Side-chain edits to a minibinder designed against ZapB

The target is cell division protein ZapB from Gemmatimonadota.

Target sequence: MSVYHYERPDQKAMADLEQLLHHLAEELAGWRRRTLKAEAELQEVRANGGVLAGPELNQSRQRVIELEMENQALRQRIDGAKERLKALTGRITFMEQHGGGNAA

Starting binder sequence: MKKKKKKKKKKRRKILKRFKKRAKKKKFSKIPEFIELLKEFVKASGPLSPDEIIEILEAILEILIIAARSGKKDPQNDRVMDLLLKVLDILEDL

Here is the predicted structure of the unmutated complex.
């Protein structure tokens, strides 16, 4: 009789989730590289005297305000997710030390 | 030059709606289904926006909360939580 090679659905699911997180890290690393390149290119333009005309400056100011509001909202979501994750980690650590006596 | 891909964003929003509807039941047995929905979300279009990545990370957190309710100690869950924190830290630095 051969050895059965199977993976429980919860084990496979968590392994898939781990792979997904690695993929997200790669996407973010790509995002970071593009952002740094764009920032460097912008600094080169400003150093060479690139000046926006008046109407373009007003449009740029509006985009800055919108981006700042969006950035703040994203930061609040990230902070909330980190707090929830830290709370979850603390619950699991407590369960490991005290045999699962924690109330959720 | 490529136009904006509004069709891909519409598909991703539908997948996220399905995930949120099904995740409300908080059933451990449904975790493989939830993860297949996230994989479908990622594959639905090209590069992910930071907003879409946050949506996926929040969904992963919900899955981890459901998994933790089982009370099972699993090193695999610890690795996933560590990776989630690392991805959130990277995103915060953007």
């Amino acid at each position: 009789m051969s050895v059965y090679h199977y993976e429980r659905p919860d084990q496979k699911a968590m392994a898939d989730l781990e792979q997904l997180l690695h993929h997200l890290a790669e996407e973010l690393a790509g995002w970071r590289r593009r952002t740094l390149k764009a920032e460097a290119e912008l600094q080169e333009v400003r150093a060479n005297g690139g000046v926006l005309a008046g109407p373009e400056l007003n449009q740029s100011r509006q985009r800055v305000i919108e981006l700042e509001m969006e950035n703040q909202a994203l930061r609040q979501r990230i902070d909330g997710a980190k707090e929830r994750l830290k709370a979850l980690t603390g619950r699991i650590t407590f369960m490991e030390q005290h045999g699962g006596g924690n109330a959720a | 030059m490529k136009k904006k891909k509004k069709k891909k964003k519409k598909k991703r929003r539908k997948i996220l709606k399905r995930f949120k509807k099904r995740a409300k039941k908080k059933k451990f047995s449904k975790i493989p289904e939830f993860i297949e929905l996230l994989k479908e979300f990622v594959k639905a279009s090209g590069p992910l926006s930071p907003d879409e990545i946050i949506e996926i990370l929040e969904a992963i957190l919900e899955i981890l909360i459901i998994a933790a309710r089982s009370g099972k100690k699993d090193p695999q869950n610890d690795r996933v939580m560590d990776l989630l924190l690392k991805v959130l830290d990277i995103l915060e630095d953007l």

All structures and binding effects described here are computed predictions, and none has been measured.

Round 1 makes the edit P50Y in the starting binder, where P50 lies in helix 3 against target W31. Predicted affinity is essentially unchanged, and the edit is not kept. The tyrosine stays on W31 and also reaches target L74, so there appears to be room for a ring here but little to gain from it.

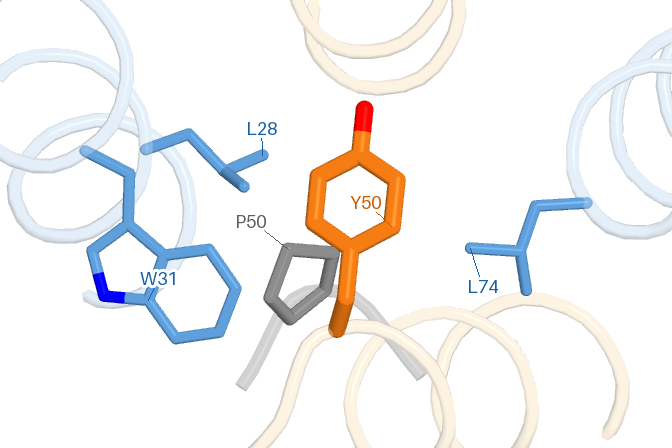
P50Y beside target L28, W31 and L74, with the old side chain in gray, the new one in orange and target residues in blue. The close-ups each come from a single predicted structure, whose polar contacts are dashed; the text goes by what most predictions agree on, which may be fewer bonds.

Round 2 tries P32W+I60W. Binder P32, in helix 2, touches target P9 and A13, while I60, in helix 3, meets target L17 and L21. The pair is strongly disfavored by the calculation and is dropped. The variant cannot be placed reliably on the target. Either tryptophan could crowd the interface, but their effects cannot be separated.

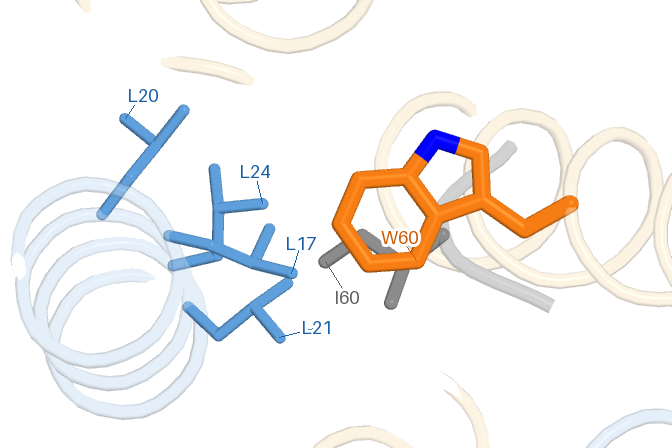
I60W with target L17, L20, L21 and L24.

Round 3 introduces L83F in helix 4, where the leucine rests against target E18, L21 and H22. By the model, this variant is about as likely to bind as the starting design, which is retained. The phenylalanine keeps L21 and H22 but not E18, suggesting that either hydrophobic side chain covers this patch adequately.

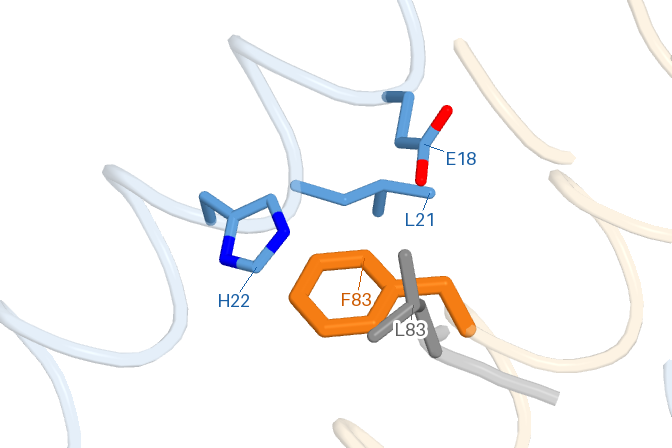
L83F with target E18, L21 and H22.

Round 4 combines Q76W+I90Y in helix 4. Binder Q76 hydrogen-bonds to the backbone of target Q11 and touches target M14, and binder I90 contacts target L28. Predicted affinity falls, and neither edit is kept. No dependable arrangement of the complex emerges, so loss of the glutamine's hydrogen bond and the bulk of the new rings remain only possible causes.

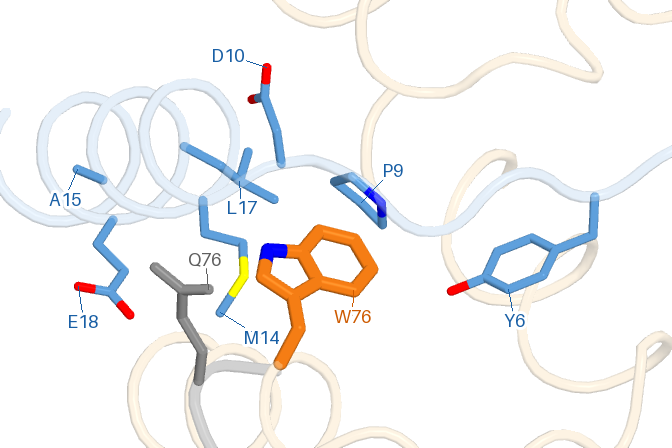
Q76W with nearby target residues, including D10, M14, A15 and E18.

Round 5 tests I56R+M81Y. In helix 3, I56 meets target L24, and in helix 4, M81 sits among target L85, L88 and I92. The combination is predicted to impair binding and is set aside. Its contacts are too uncertain to describe. Both edits bring polar groups to hydrophobic surfaces, which may be costly.

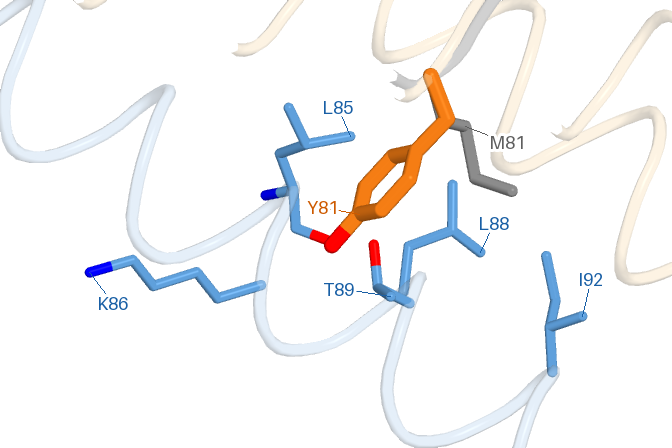
M81Y, overlaid on the earlier design's pose, with target L85, L88, T89 and I92.

Round 6 makes L91F near the end of helix 4, where the leucine touches target L28 and I78. Predicted affinity rises sharply, and this variant becomes the best design so far. The phenylalanine keeps L28 and now meets target A81, K82 and L85. Elsewhere, binder I54 moves from target R77 and I78 to target R84 and L85, binder L48 gains contact with target E27, and binder E58 loses its salt bridge to target R77. The larger nonpolar ring probably fills the space between the target's two helical segments more fully, favoring a different alignment along the later segment.

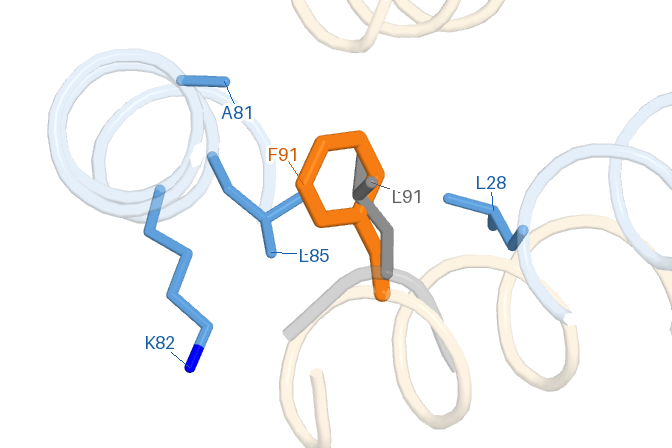
L91F with target L28, A81, K82 and L85, the old binder overlaid on the new pose.

Round 7 applies F91Y+L94I to the design carrying L91F. Binder F91 has the contacts just described, while the terminal L94 touches target L28, R32 and I78 and makes a backbone hydrogen bond to target K82. The calculation disfavors the pair, which is discarded. The binder shifts, leaving Y91 against target L28, L74 and I78 and I94 against only target R32, and the contacts that binder L48 and I54 gained in round 6 disappear. The added hydroxyl, the altered branching at the terminus, or both may be responsible.

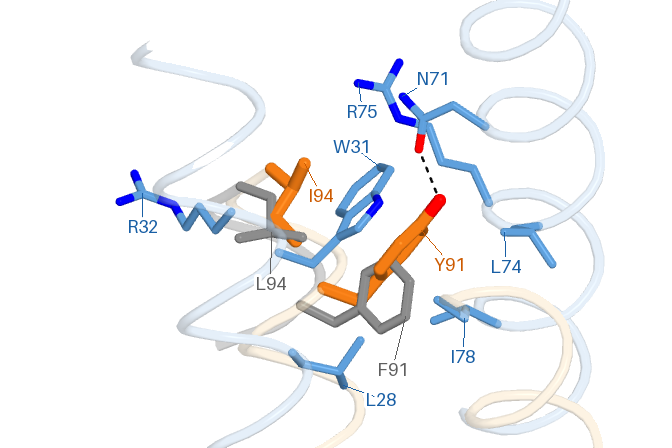
F91Y+L94I with target residues including L28, R32, L74 and I78.

Round 8 changes the terminal residue alone with L94V, replacing the leucine that reaches target L28, R32 and I78. The variant is much less likely to bind, by the model, and L94 stays. Valine retains only R32, the backbone hydrogen bond to target K82 is gone, and the binder again shifts. Since isoleucine shows the same reduced contact, leucine's reach and shape seem to suit this site better than a side chain branched next to the backbone.

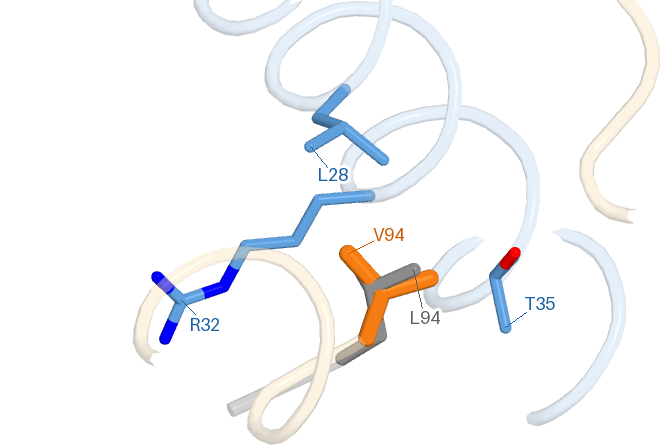
L94V with target L28, R32 and T35.

Round 9 introduces D93Y at the end of helix 4, where the aspartate makes a backbone hydrogen bond to target R32. The edit is predicted to impair binding and is not adopted. Tyrosine only grazes R32, and binder L85 loses contact with target I92. A small acidic residue may hold this end of the helix near the arginine more readily than a bulky neutral one.

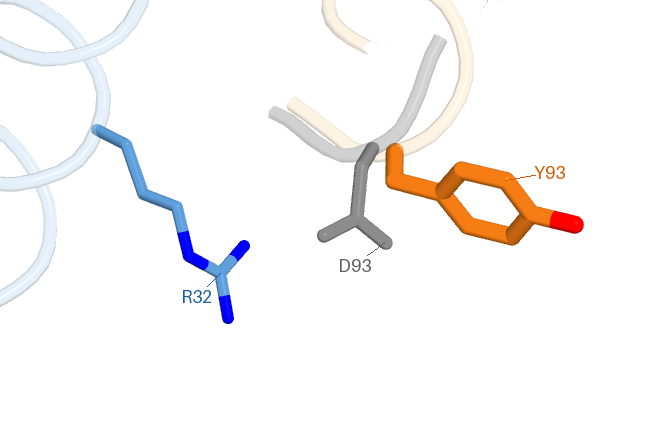
D93Y with target R32.

Round 10 tries V87W at a helix 4 position that touches target L21. Predicted affinity falls steeply, so the valine is retained. The tryptophan contacts target L21 and L85 and hydrogen-bonds to the L21 backbone, but the binder is displaced and its L48 and I54 lose their round 6 contacts. The local gains apparently come at the expense of the wider fit.

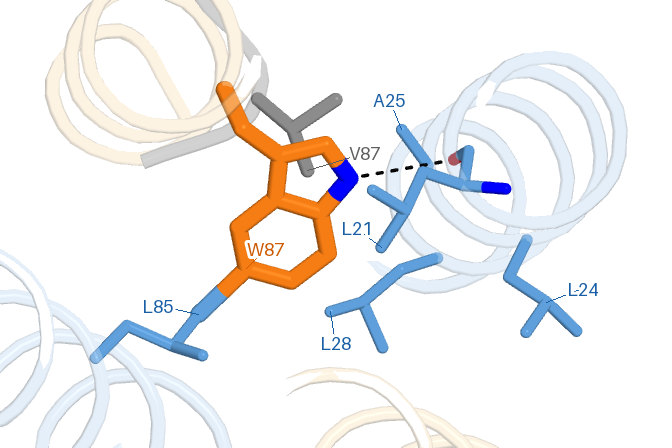
V87W with target L21, L24, A25, L28 and L85.

Round 11 makes I60Y, replacing the helix 3 isoleucine that lies against target L17 and L21. The calculation strongly disfavors the edit, and it is dropped. The model offers no trustworthy placement of this variant. Taken with round 2, the result suggests that this leucine-rich surface leaves too little room for a large aromatic residue at binder position 60.

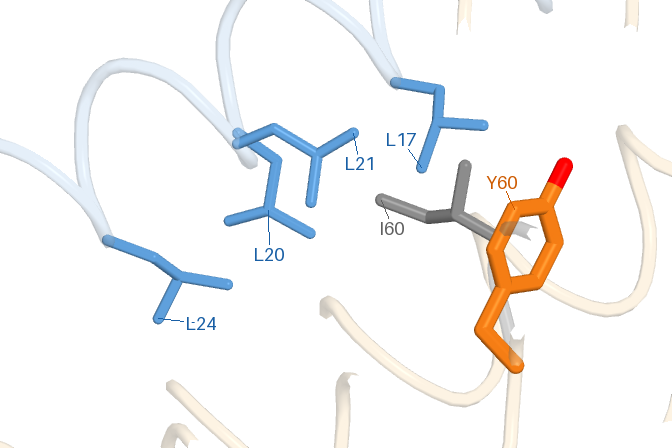
I60Y with target L17, L20, L21 and L24.

Round 12 tests D51E early in helix 3, where the aspartate forms a salt bridge with target R84 in the best design so far. Predicted affinity holds about level, and D51 is kept. The longer glutamate pairs with target R77 instead, so one salt bridge plausibly substitutes for the other.

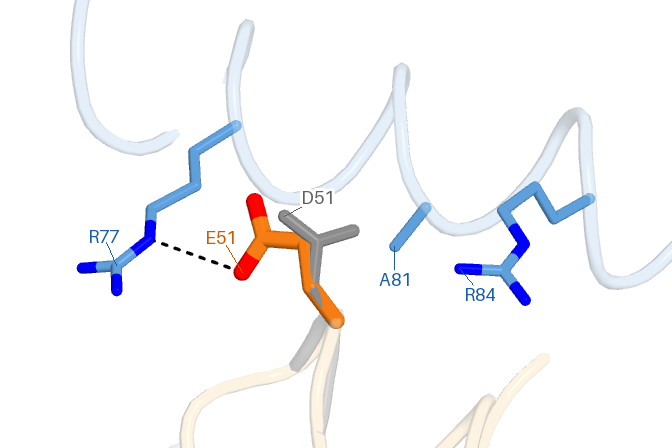
D51E with target R77, A81 and R84.

Round 13 introduces L88F in helix 4, where binder L88 contacts target L85 and the target's own L88. The edit is predicted to impair binding severely and is rejected. The ring lies against target I78, A81, K82 and L85 in a shifted complex that lacks the round 6 contacts of binder L48 and I54. Much of that surface previously held binder F91, so the two rings may compete for one site.

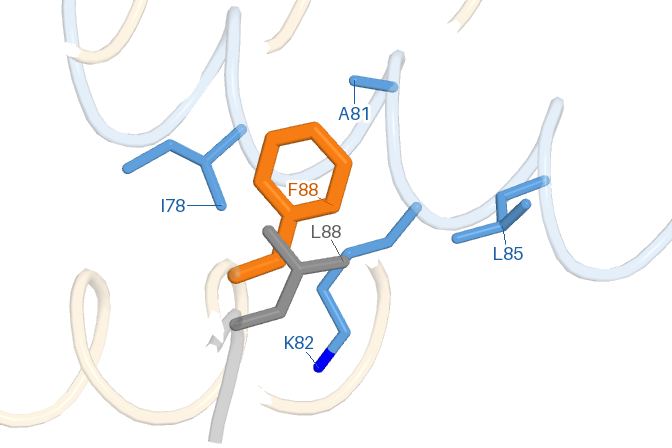
L88F with target I78, A81, K82 and L85.

Round 14 makes I63F in helix 3, where the isoleucine only brushes target L17. By the model, the variant is far less likely to bind, and it is not carried forward. The phenylalanine finds no consistent partner on the target, yet the binder moves and the round 6 contacts are lost again. The contacts at position 63 do not explain so large an effect.

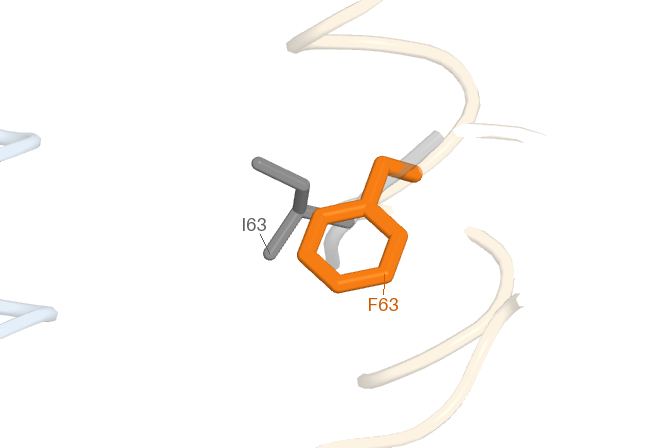
I63F, with no target residue near enough to be drawn.

Round 15 tries D51S, replacing the aspartate that pairs with target R84. Predicted affinity drops sharply, and the aspartate stays. Serine makes only glancing contact with target L74 and R77, while binder I54 slips from target R84 and L85 toward those same residues. Because glutamate is tolerated here, a negative charge able to pair with a target arginine seems to matter more than side-chain length.

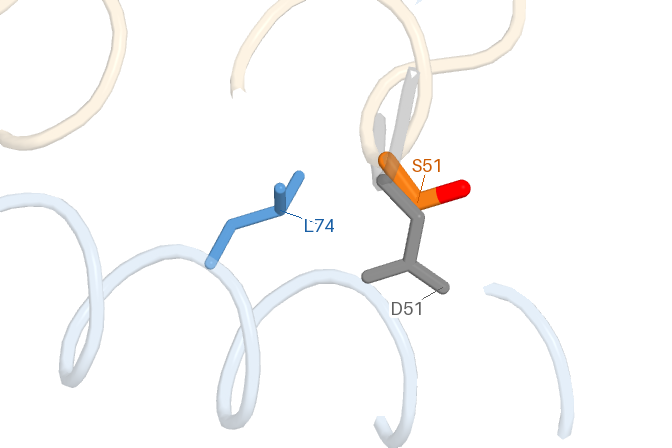
D51S with target L74.

Round 16 combines L88Y+F91M in helix 4. Binder L88 touches target L85 and L88, and binder F91 spans target L28, A81, K82 and L85. The pair is heavily disfavored by the calculation and is discarded. The tyrosine contacts target L85 and hydrogen-bonds to target T89, while the methionine keeps only target L28 and L85. Binder E92 and D93 lose their backbone hydrogen bonds to target K82 and R32, respectively. Added bulk at position 88, loss of the ring at 91, or both may loosen the end of the helix.

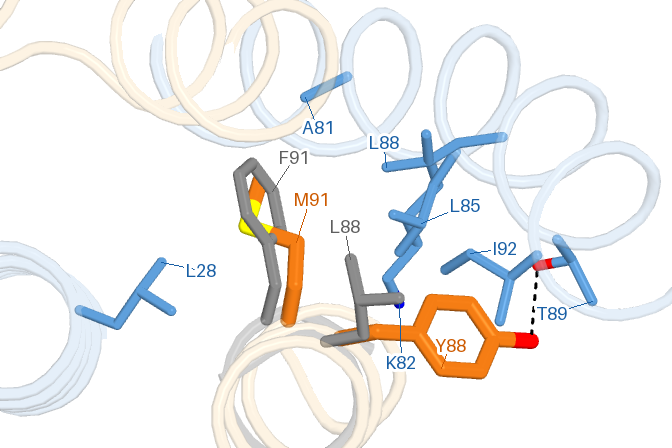
L88Y+F91M with target residues including L28, A81, K82, L85 and T89.

Round 17 tests I35T+L88V. In helix 2, I35 rests on target A13 and L17, and in helix 4, binder L88 meets target L85 and L88. Predicted affinity rises, and both edits join L91F in the best design so far. Threonine keeps the isoleucine's partners, and valine touches only target L85. New contacts form between binder L57 and target L88, binder I63 and target L17, and binder E92 and target L85, although binder P32 leaves target A13. Smaller side chains may let the helices settle closer, but neither edit can be credited alone.

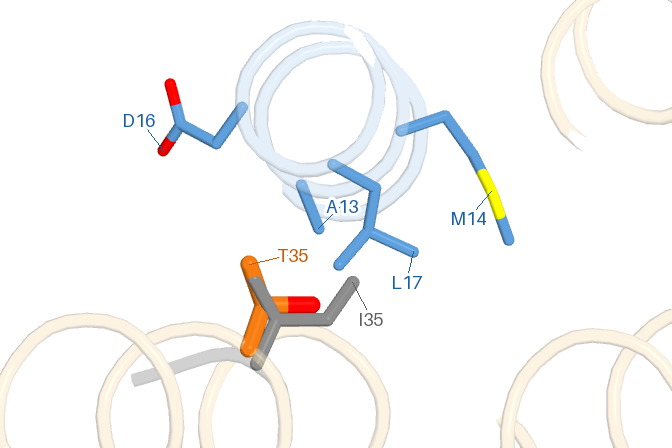
I35T with target A13, M14, D16 and L17.

Round 18 applies R69K to that design, at a helix 3 position with no persistent target contact. The calculation is largely indifferent to the edit, and R69 is retained. Lysine likewise has no lasting partner, as might be expected for a charge-preserving exchange outside the main interface.

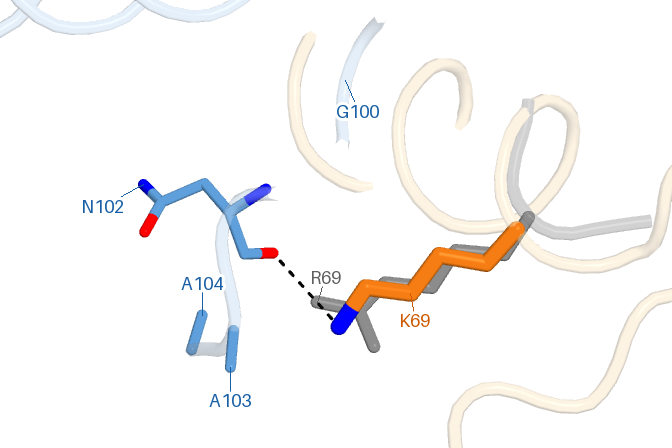
R69K with target G100, N102, A103 and A104.

The best design overall is that of round 17, which carries I35T+L88V+L91F. By the model, it is much more likely to bind than the starting design, and its interface is predicted with confidence.

Final binder sequence: MKKKKKKKKKKRRKILKRFKKRAKKKKFSKIPEFTELLKEFVKASGPLSPDEIIEILEAILEILIIAARSGKKDPQNDRVMDLLLKVVDIFEDL

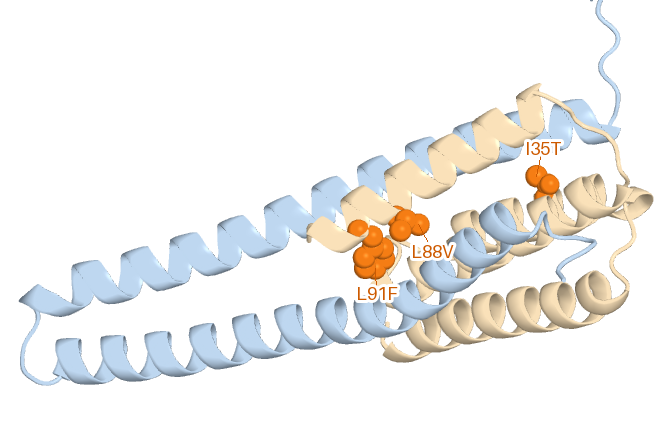
The whole final complex, with the target in pale blue, the binder in pale orange and the side chains of I35T+L88V+L91F as orange spheres.

Against this target, the predictions favor a closely fitted hydrophobic face that spans two helical segments, one bearing target L17, L20, L21, L24 and L28 and the other target A81, L85, L88 and I92. The clearest preference is for phenylalanine at binder position 91, where it bridges both. Aliphatic side chains at binder I54, I56, I60, V87 and I90 supply much of the surrounding contact, and leucine is preferred at position 94. Threonine at 35 and valine at 88 are favored as a pair. Among the binder's polar positions, the calculation favors an acid at 51, either aspartate or glutamate, facing target R84 or R77, and aspartate over tyrosine at 93 beside target R32.

The predictions argue against large aromatic residues at binder positions 60, 63, 87 and 88, against shortening L94 to valine, and against removing the charge at 51. Rings at 50 and 83 are tolerated without clear benefit. More generally, an edit that adds local contacts tends to be disfavored when it also pulls binder I54 away from target R84 and L85 and binder L48 away from target E27.